A phenylalanine in a loop of the target sits at the heart of this site, surrounded by framework and CDR side chains of the starting nanobody (VHH). The target is the H3 lysine-79 specific histone-lysine N-methyltransferase from Phytophthora. Structures and binding changes alike are computed rather than measured, and reflect how a structure prediction model rates each variant's interface.

Target sequence: MPHRNAGELIPSGISSLLRELGGLCESDVFLDIGSGVGNVVVQVVLATNVAKALGVEVRQDLNDLGMKMIAKSVNSRRLLERSQLVCQDIMDMRISITPPYADATVVYWNNLLFEPRVIEFVKEELSGMFLLRKVVSSLNLCPRHRDLCHNAFCGAFKLEKVLYLPCSWKANLQQVFVYQSQ

Starting nanobody: QVQLVETGGGLVQPGGSLRLSCTASGFTFGDRRMNWVRQAPGKGLEWLSGIDADGGSTYYVDSVKGRFTISRDNAKNTLYLQMNSLQPDDTAVYFCARKNIDGGSRGRLKLYWGQGTQVTVSS

Predicted starting complex, target first:
């Protein structure tokens, strides 16, 4: 079996996350930043009634594999209808103003391996996404006290809860931060 | 019911200034965080600025920080956006907006906004 990236949630972890978010419905647009082969996007489309699930991945080999898996799936019709994977650098996208990304209501962002410069760029974009109600992050995006944080993200979102979910690299659980729009 | 009415838009040259106003009714204005958002032609909604219910904390997207100032007068149920150093990229319809996270663990988002006011920056 191929090795998974560090800190990646396994299917049972994603199921628990979706339950903790209260589920996704036809008014939701899900965005996975750093979607890899698209496993999370696929699970969201198949397990919920989400209107659309989007994935952005910089590595062409991973994105191409994900698109091939979707095309060959017994569920390919639903997946092609309700999912979209793109191979692109998130730094080049302006997701806060570019449809369909600007319409995202829930963002999943496994960012343990993202460079700090990219993290700050994405935080700024997320703060401008007015329809965005939940942000799920592998890192604590607001580690300083709220009153001391000058980043617009920390004003636009508050930490709602911290979850510990099954992941691929350890017997232990992965810490996940859930932010809610305010 | 809930009404938000934006005024103060118009045509302005690059480098100019405008002050937008938003009059609110149908809810307790002083209990709610308020926002300015805009939509340029062919673009999605862009959140620009927010202000807490008591006016004590304000928030801005980087592209307007230092140029735009959000404020409120809770006695008049009015939200303001002072816009300085306007550039052609600021051309958009501007909305004053209220978010409401409705109901339990689902955290459903309801949005309230007005008809908007057009701001056009051109030479």
């Amino acid at each position: 079996m191929p090795h998974r990236n560090a800190g990646e949630l396994i299917p049972s972890g994603i199921s628990s996350l979706l339950r903790e978010l209260g589920g996704l419905c036809e008014s939701d647009v899900f965005l996975d930043i750093g979607s890899g082969v698209g496993n999370v996007v696929v699970q969201v489309v198949l397990a919920t009634n989400v209107a659309k699930a989007l994935g952005v991945e910089v590595r062409q080999d991973l994105n191409d594999l994900g698109m091939k898996m979707i095309a060959k799936s017994v569920n390919s019709r639903r997946l092609l209808e309700r999912s979209q994977l793109v191979c692109q650098d998130i730094m080049d996208m302006r997701i806060s103003i570019t449809p369909p990304y600007a319409d995202a209501t829930v963002v999943y962002w496994n960012n343990l391996l993202f460079e700090p410069r990219v993290i700050e760029f994405v935080k700024e974009e997320l703060s401008g996404m007015f329809l965005l109600r939940k942000v799920v992050s592998s890192l604590n995006l607001c580690p300083r006290h709220r009153d001391l944080c000058h980043n617009a993200f920390c004003g636009a979102f508050k930490l709602e809860k911290v979850l510990y979910l099954p992941c691929s690299w350890k017997a232990n659980l992965q810490q996940v931060f859930v932010y809610q729009s305010q | 019911q809930v009404q938000l009415v934006e005024t103060g838009g118009g045509l302005v040259q690059p480098g100019g200034s405008l002050r937008l106003s938003c009059t609110a009714s149908g809810f307790t204005f002083g209990d709610r965080r308020m926002n300015w958002v805009r939509q340029a032609p062919g673009k999605g909604l862009e959140w620009l600025s927010g202000i807490d219910a008591d006016g004590g904390s304000t928030y801005y997207v980087d592209s307007v920080k230092g140029r735009f100032t959000i404020s409120r007068d809770n006695a008049k149920n009015t939200l303001y956006l002072q816009m300085n150093s306007l550039q052609p990229d600021d051309t958009a319809v501007y909305f004053c907006a209220r978010k409401n996270i409705d109901g339990g663990s689902r955290g459903r988002l309801k949005l309230y906004w007005g008809q908007g006011t057009q701001v056009t920056v051109s030479s």

Numbering is sequential along each chain, not by an antibody scheme. The phenylalanine is target F130, and binder N35, V37, W47, A97, K99 and L111 enclose it. Each variant is compared with the parent, the best design at that point.

L111R puts arginine in place of the CDR3 leucine that lies against target F130. The edit is computed to be unfavorable, and the model finds no reliable placement for the binder. A charge is probably hard to accommodate so close to the buried ring.

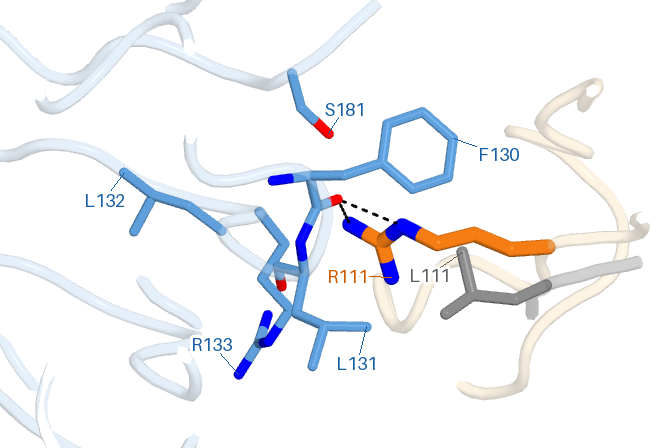
L111R beside target F130, L131, L132, R133 and S181, with the old side chain in gray, the new one in orange and target residues in blue. Each close-up shows one of several predicted models, with close polar atoms joined by dashes; only those that persist from model to model count as bonds in the text.

R106F changes a CDR3 residue whose only steady contact is a backbone hydrogen bond to target R133. Predicted binding is greatly improved, and this variant becomes the parent. F106 keeps that bond and rests its ring on target L21 and G22, at the end of a helix. Nearby, binder G107 switches its backbone hydrogen bond from target R133 to Q180, and binder L109 leaves target L131. The gain likely comes from covering a nonpolar patch that arginine left unused.

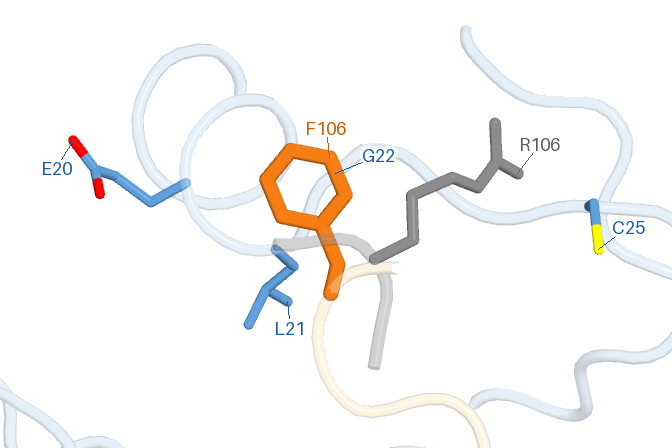
R106F with target E20, L21, G22 and C25.

S57T adds a methyl group to a CDR2 serine that has no lasting contact with the target. Predicted binding is essentially unchanged, so serine stays. Threonine does not engage the target either.

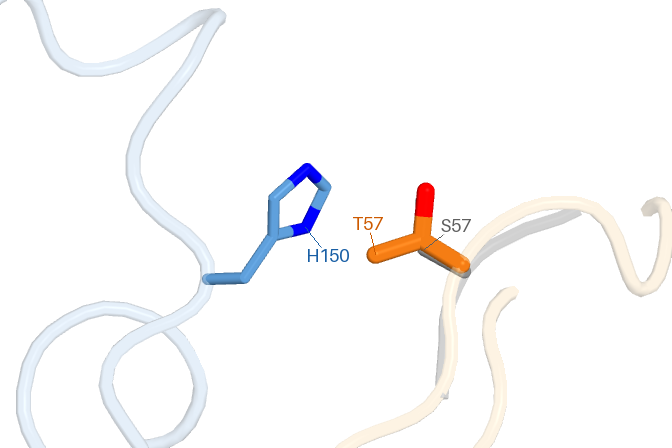
S57T with target H150.

L111I moves the branch point of the binder side chain that touches target F130. The variant is a poorer predicted binder and is dropped. Isoleucine still meets F130, so the contacts alone do not explain the loss.

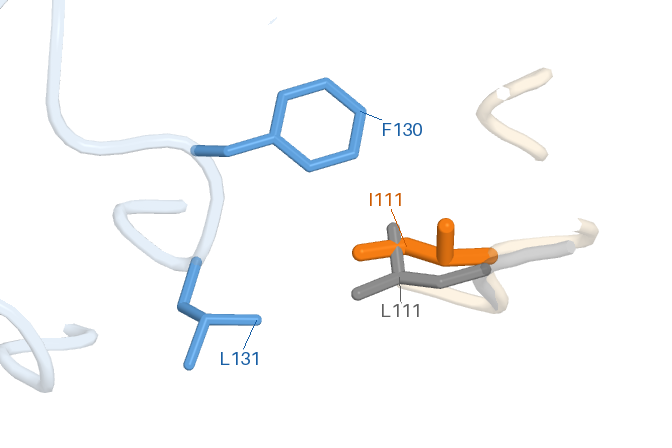
L111I with target F130 and L131.

R108Y replaces a CDR3 arginine that forms a salt bridge with target D28 and lies along target R133, despite their like charges. The modelled interaction gets much weaker, and the complex has no dependable pose. Tyrosine cannot supply a positive charge, which suggests that the pairing with D28 outweighs any repulsion from R133.

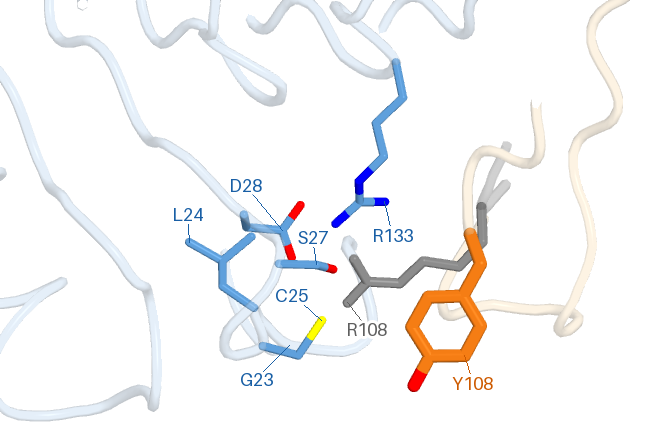
R108Y with target G23, L24, C25, S27, D28 and R133.

R32H alters a CDR1 arginine that makes no consistent target contact. The edit is computed to be favorable and joins R106F in the parent. Histidine makes no such contact either, so the interface offers no direct explanation. An effect on loop shape or overall charge is possible.

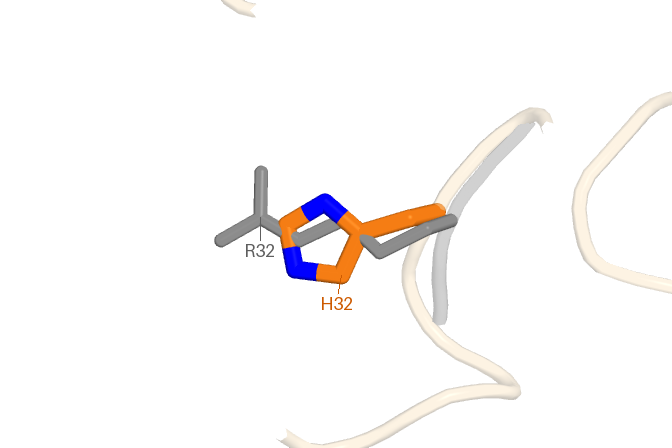
R32H, with no target residue near enough to draw.

G107W puts a bulky ring system on the CDR3 glycine whose backbone hydrogen-bonds to target Q180. Predicted binding is sharply reduced, and the binder cannot be placed with confidence. The loop may need glycine's small size or its unusual backbone freedom here.

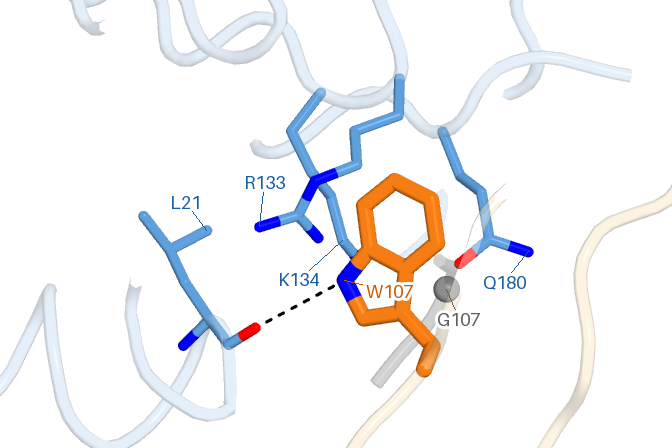
G107W with target L21, R133, K134 and Q180.

S57T is tried on the parent that now carries H32, where the serine still has no steady partner. The edit is computed to be neutral and is not kept. Threonine again stays clear of the target.

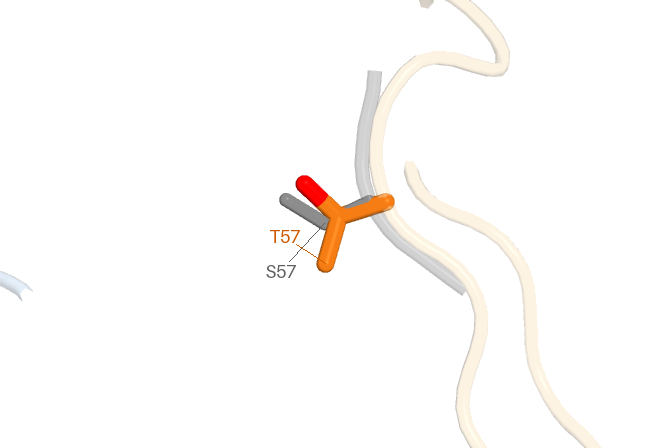
S57T on the H32 parent, with no target residue in drawing range.

G107R gives the glycine bonded to target Q180 a long, positive side chain. This is a far poorer predicted binder. R107 forms a salt bridge with target E160, but it also sits near the positive target K134. The Q180 bond disappears and binder F106 comes off target L21, so the new ion pair seems to come at the expense of the loop's fit.

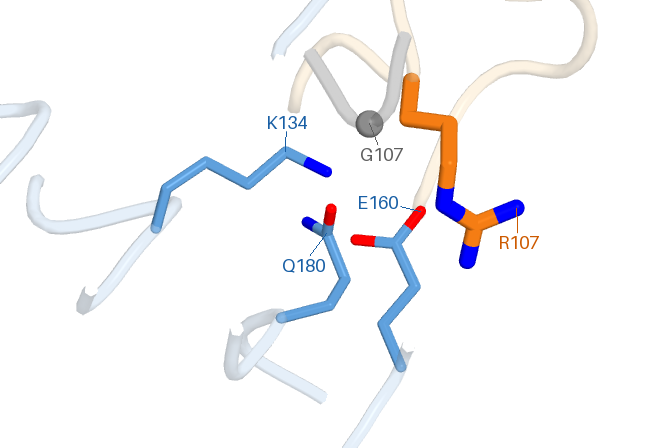
G107R with target K134, E160 and Q180.

G107D places a negative charge on that same glycine next to target Q180. The edit is computed to be strongly unfavorable. D107 pairs with target K134 while approaching the like-charged E160, and its backbone bonds to target R133 instead of Q180. Binder L109 regains target L131, but F106 again loses L21. With an aromatic and both charges faring badly, the likely problem is losing glycine itself.

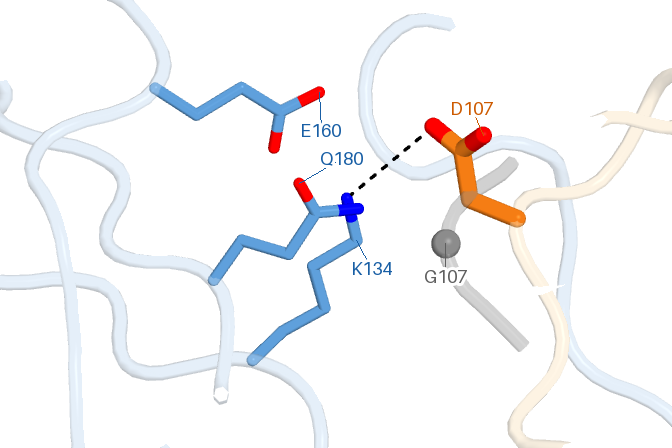
G107D with target K134, E160 and Q180.

Y59H shrinks the CDR2 ring that rests on G155 in a target helix. Predicted binding is greatly reduced. H59 touches both target A152 and G155, while in CDR3, L109 picks up target L131 and G107 loses its bond to target Q180. Tyrosine's broader, less polar ring may cover the helix better, even though histidine reaches an extra neighbor.

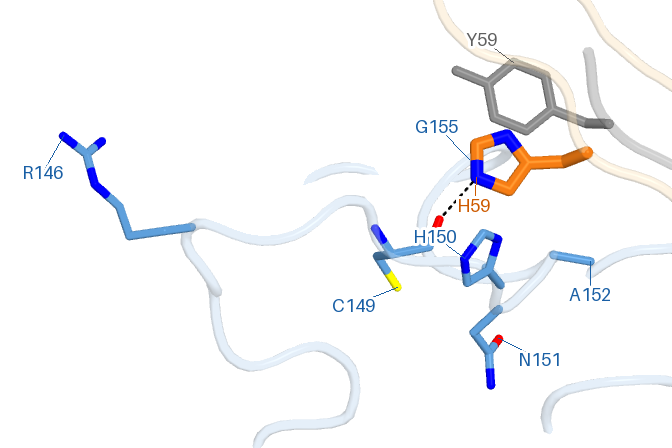
Y59H with target R146, C149, H150, N151, A152 and G155.

G103P swaps in proline for a CDR3 glycine with no stable target contact. The modelled interaction gets stronger, and the edit is carried forward with R106F and R32H. Proline gains no contact that would explain this. It restricts the backbone, though, and may help hold CDR3 in its bound shape.

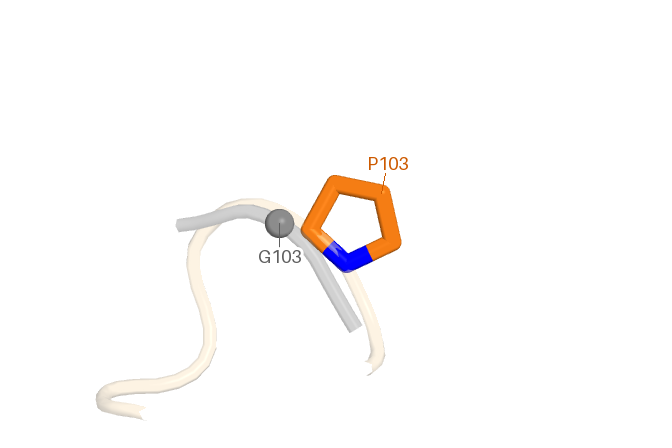
G103P, with no target residue close enough to show.

L111I is tested on the P103 parent, where the leucine still leans on target F130. This time predicted binding is about unchanged, and leucine stays. Isoleucine preserves the F130 contact. Its cost apparently depends on the rest of the binder, but it offers no advantage in either background.

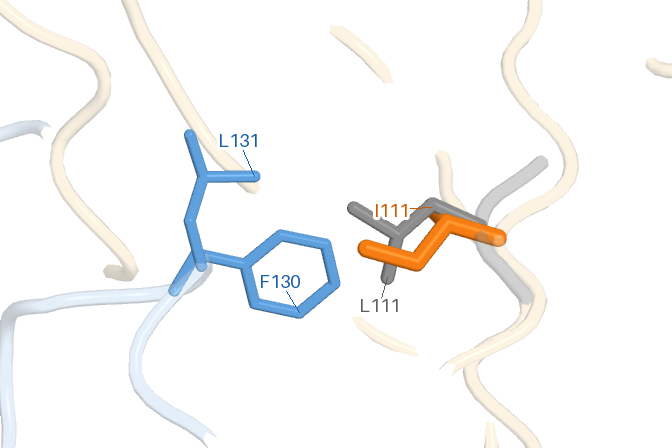
L111I on the P103 parent, with target F130 and L131.

S57T revisits the unengaged CDR2 serine in this same parent. The modelled interaction holds roughly steady, and the edit is left out. Threonine still finds no partner, consistent with a position outside the working interface.

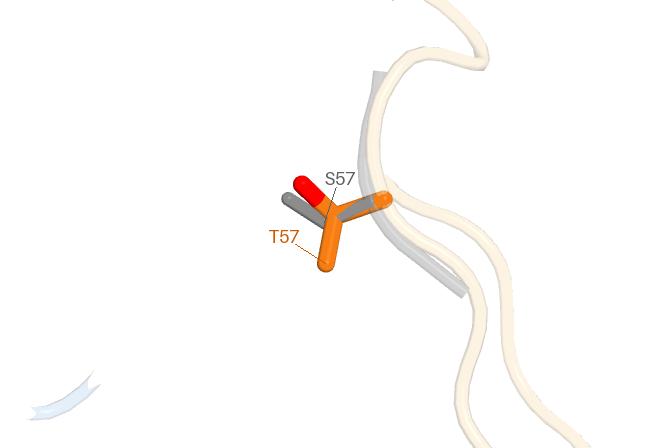
S57T on the P103 parent, with no target residue near enough to appear.

I101S trades the CDR3 isoleucine lying against target Q180 for a small polar residue. The variant is a poorer predicted binder. Serine only grazes target Q180 and S181, and is probably too short to replace isoleucine's nonpolar surface.

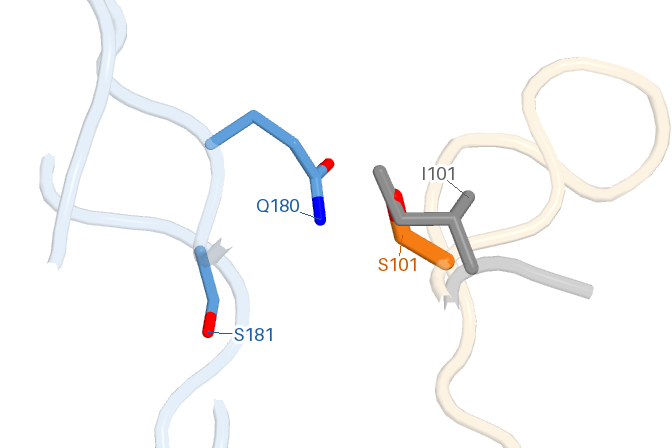
I101S with target Q180 and S181.

Y59A removes the binder ring that covers target G155. The modelled interaction becomes far weaker. Alanine just brushes target A152, and the pose shifts: binder G44 and E46 lose target I97, and W47 loses its backbone bond to target G128. New contacts from binder R33, K65 and K99 to target A156, E124 and L132, respectively, do not compensate. Together with Y59H, this suggests that tyrosine helps seat the whole nanobody.

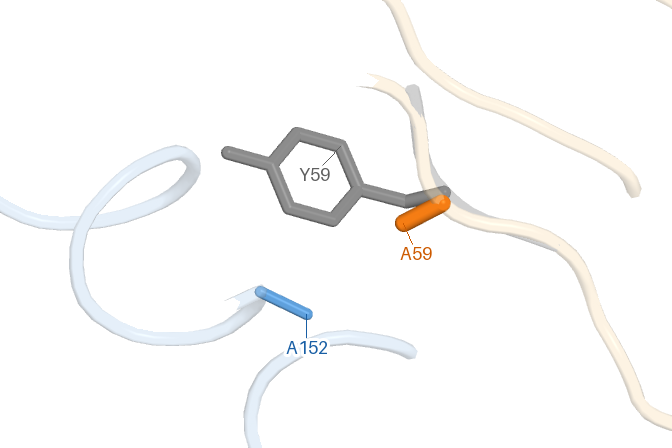
Y59A with target A152, with the old binder laid onto the new pose.

I101D introduces a carboxylate where the binder's isoleucine meets target Q180. Predicted binding is severely reduced, and no trustworthy pose emerges. Like serine, aspartate gives up nonpolar bulk, and the cost of partly burying a charge may explain why it fares worse.

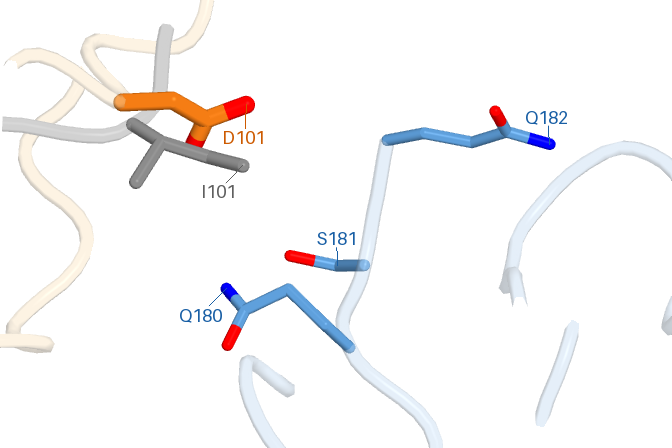
I101D with target Q180, S181 and Q182.

The best design overall carries R32H, G103P and R106F. It is a far better predicted binder than the start, and its interface is modelled with confidence.

Final nanobody: QVQLVETGGGLVQPGGSLRLSCTASGFTFGDHRMNWVRQAPGKGLEWLSGIDADGGSTYYVDSVKGRFTISRDNAKNTLYLQMNSLQPDDTAVYFCARKNIDPGSFGRLKLYWGQGTQVTVSS

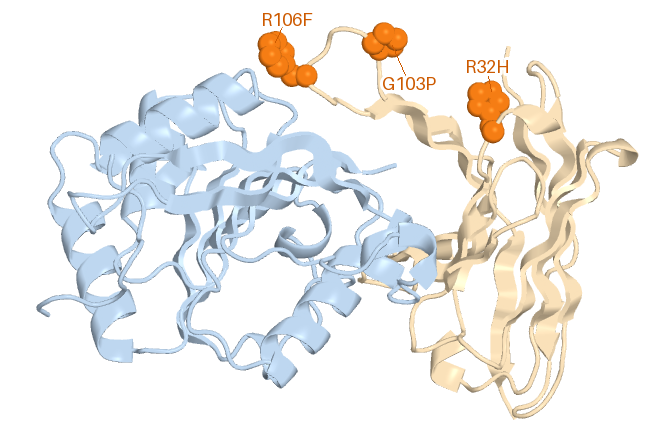
The whole final complex, with the target in pale blue, the binder in pale orange and side chains that differ from the start as orange spheres.

The predictions favor a binder that wraps target F130 with N35, V37, W47, A97, K99 and L111. Of these, only position 111 is varied, and it suits an aliphatic residue, most reliably leucine. The framework adds backbone hydrogen bonds from G44 to target I97 and from W47 to target G128, plus a salt bridge from E46 to target R94.

Around that core, they favor phenylalanine at binder position 106 over target L21 and G22, arginine at 108 facing target D28, tyrosine at 59 on target G155, and a nonpolar isoleucine at 101 against target Q180. The CDR3 glycines need individual judgment: 107 is best left alone, whereas 103 benefits from proline. Histidine at 32 also helps without a steady contact, while serine and threonine are interchangeable at 57.

The edits to avoid, by these predictions, are a bulky or charged residue at 107, a smaller one at 59, a small polar or acidic one at 101, arginine at 111, and loss of the positive charge at 108. A new salt bridge is a poor trade here when it displaces the contacts around it.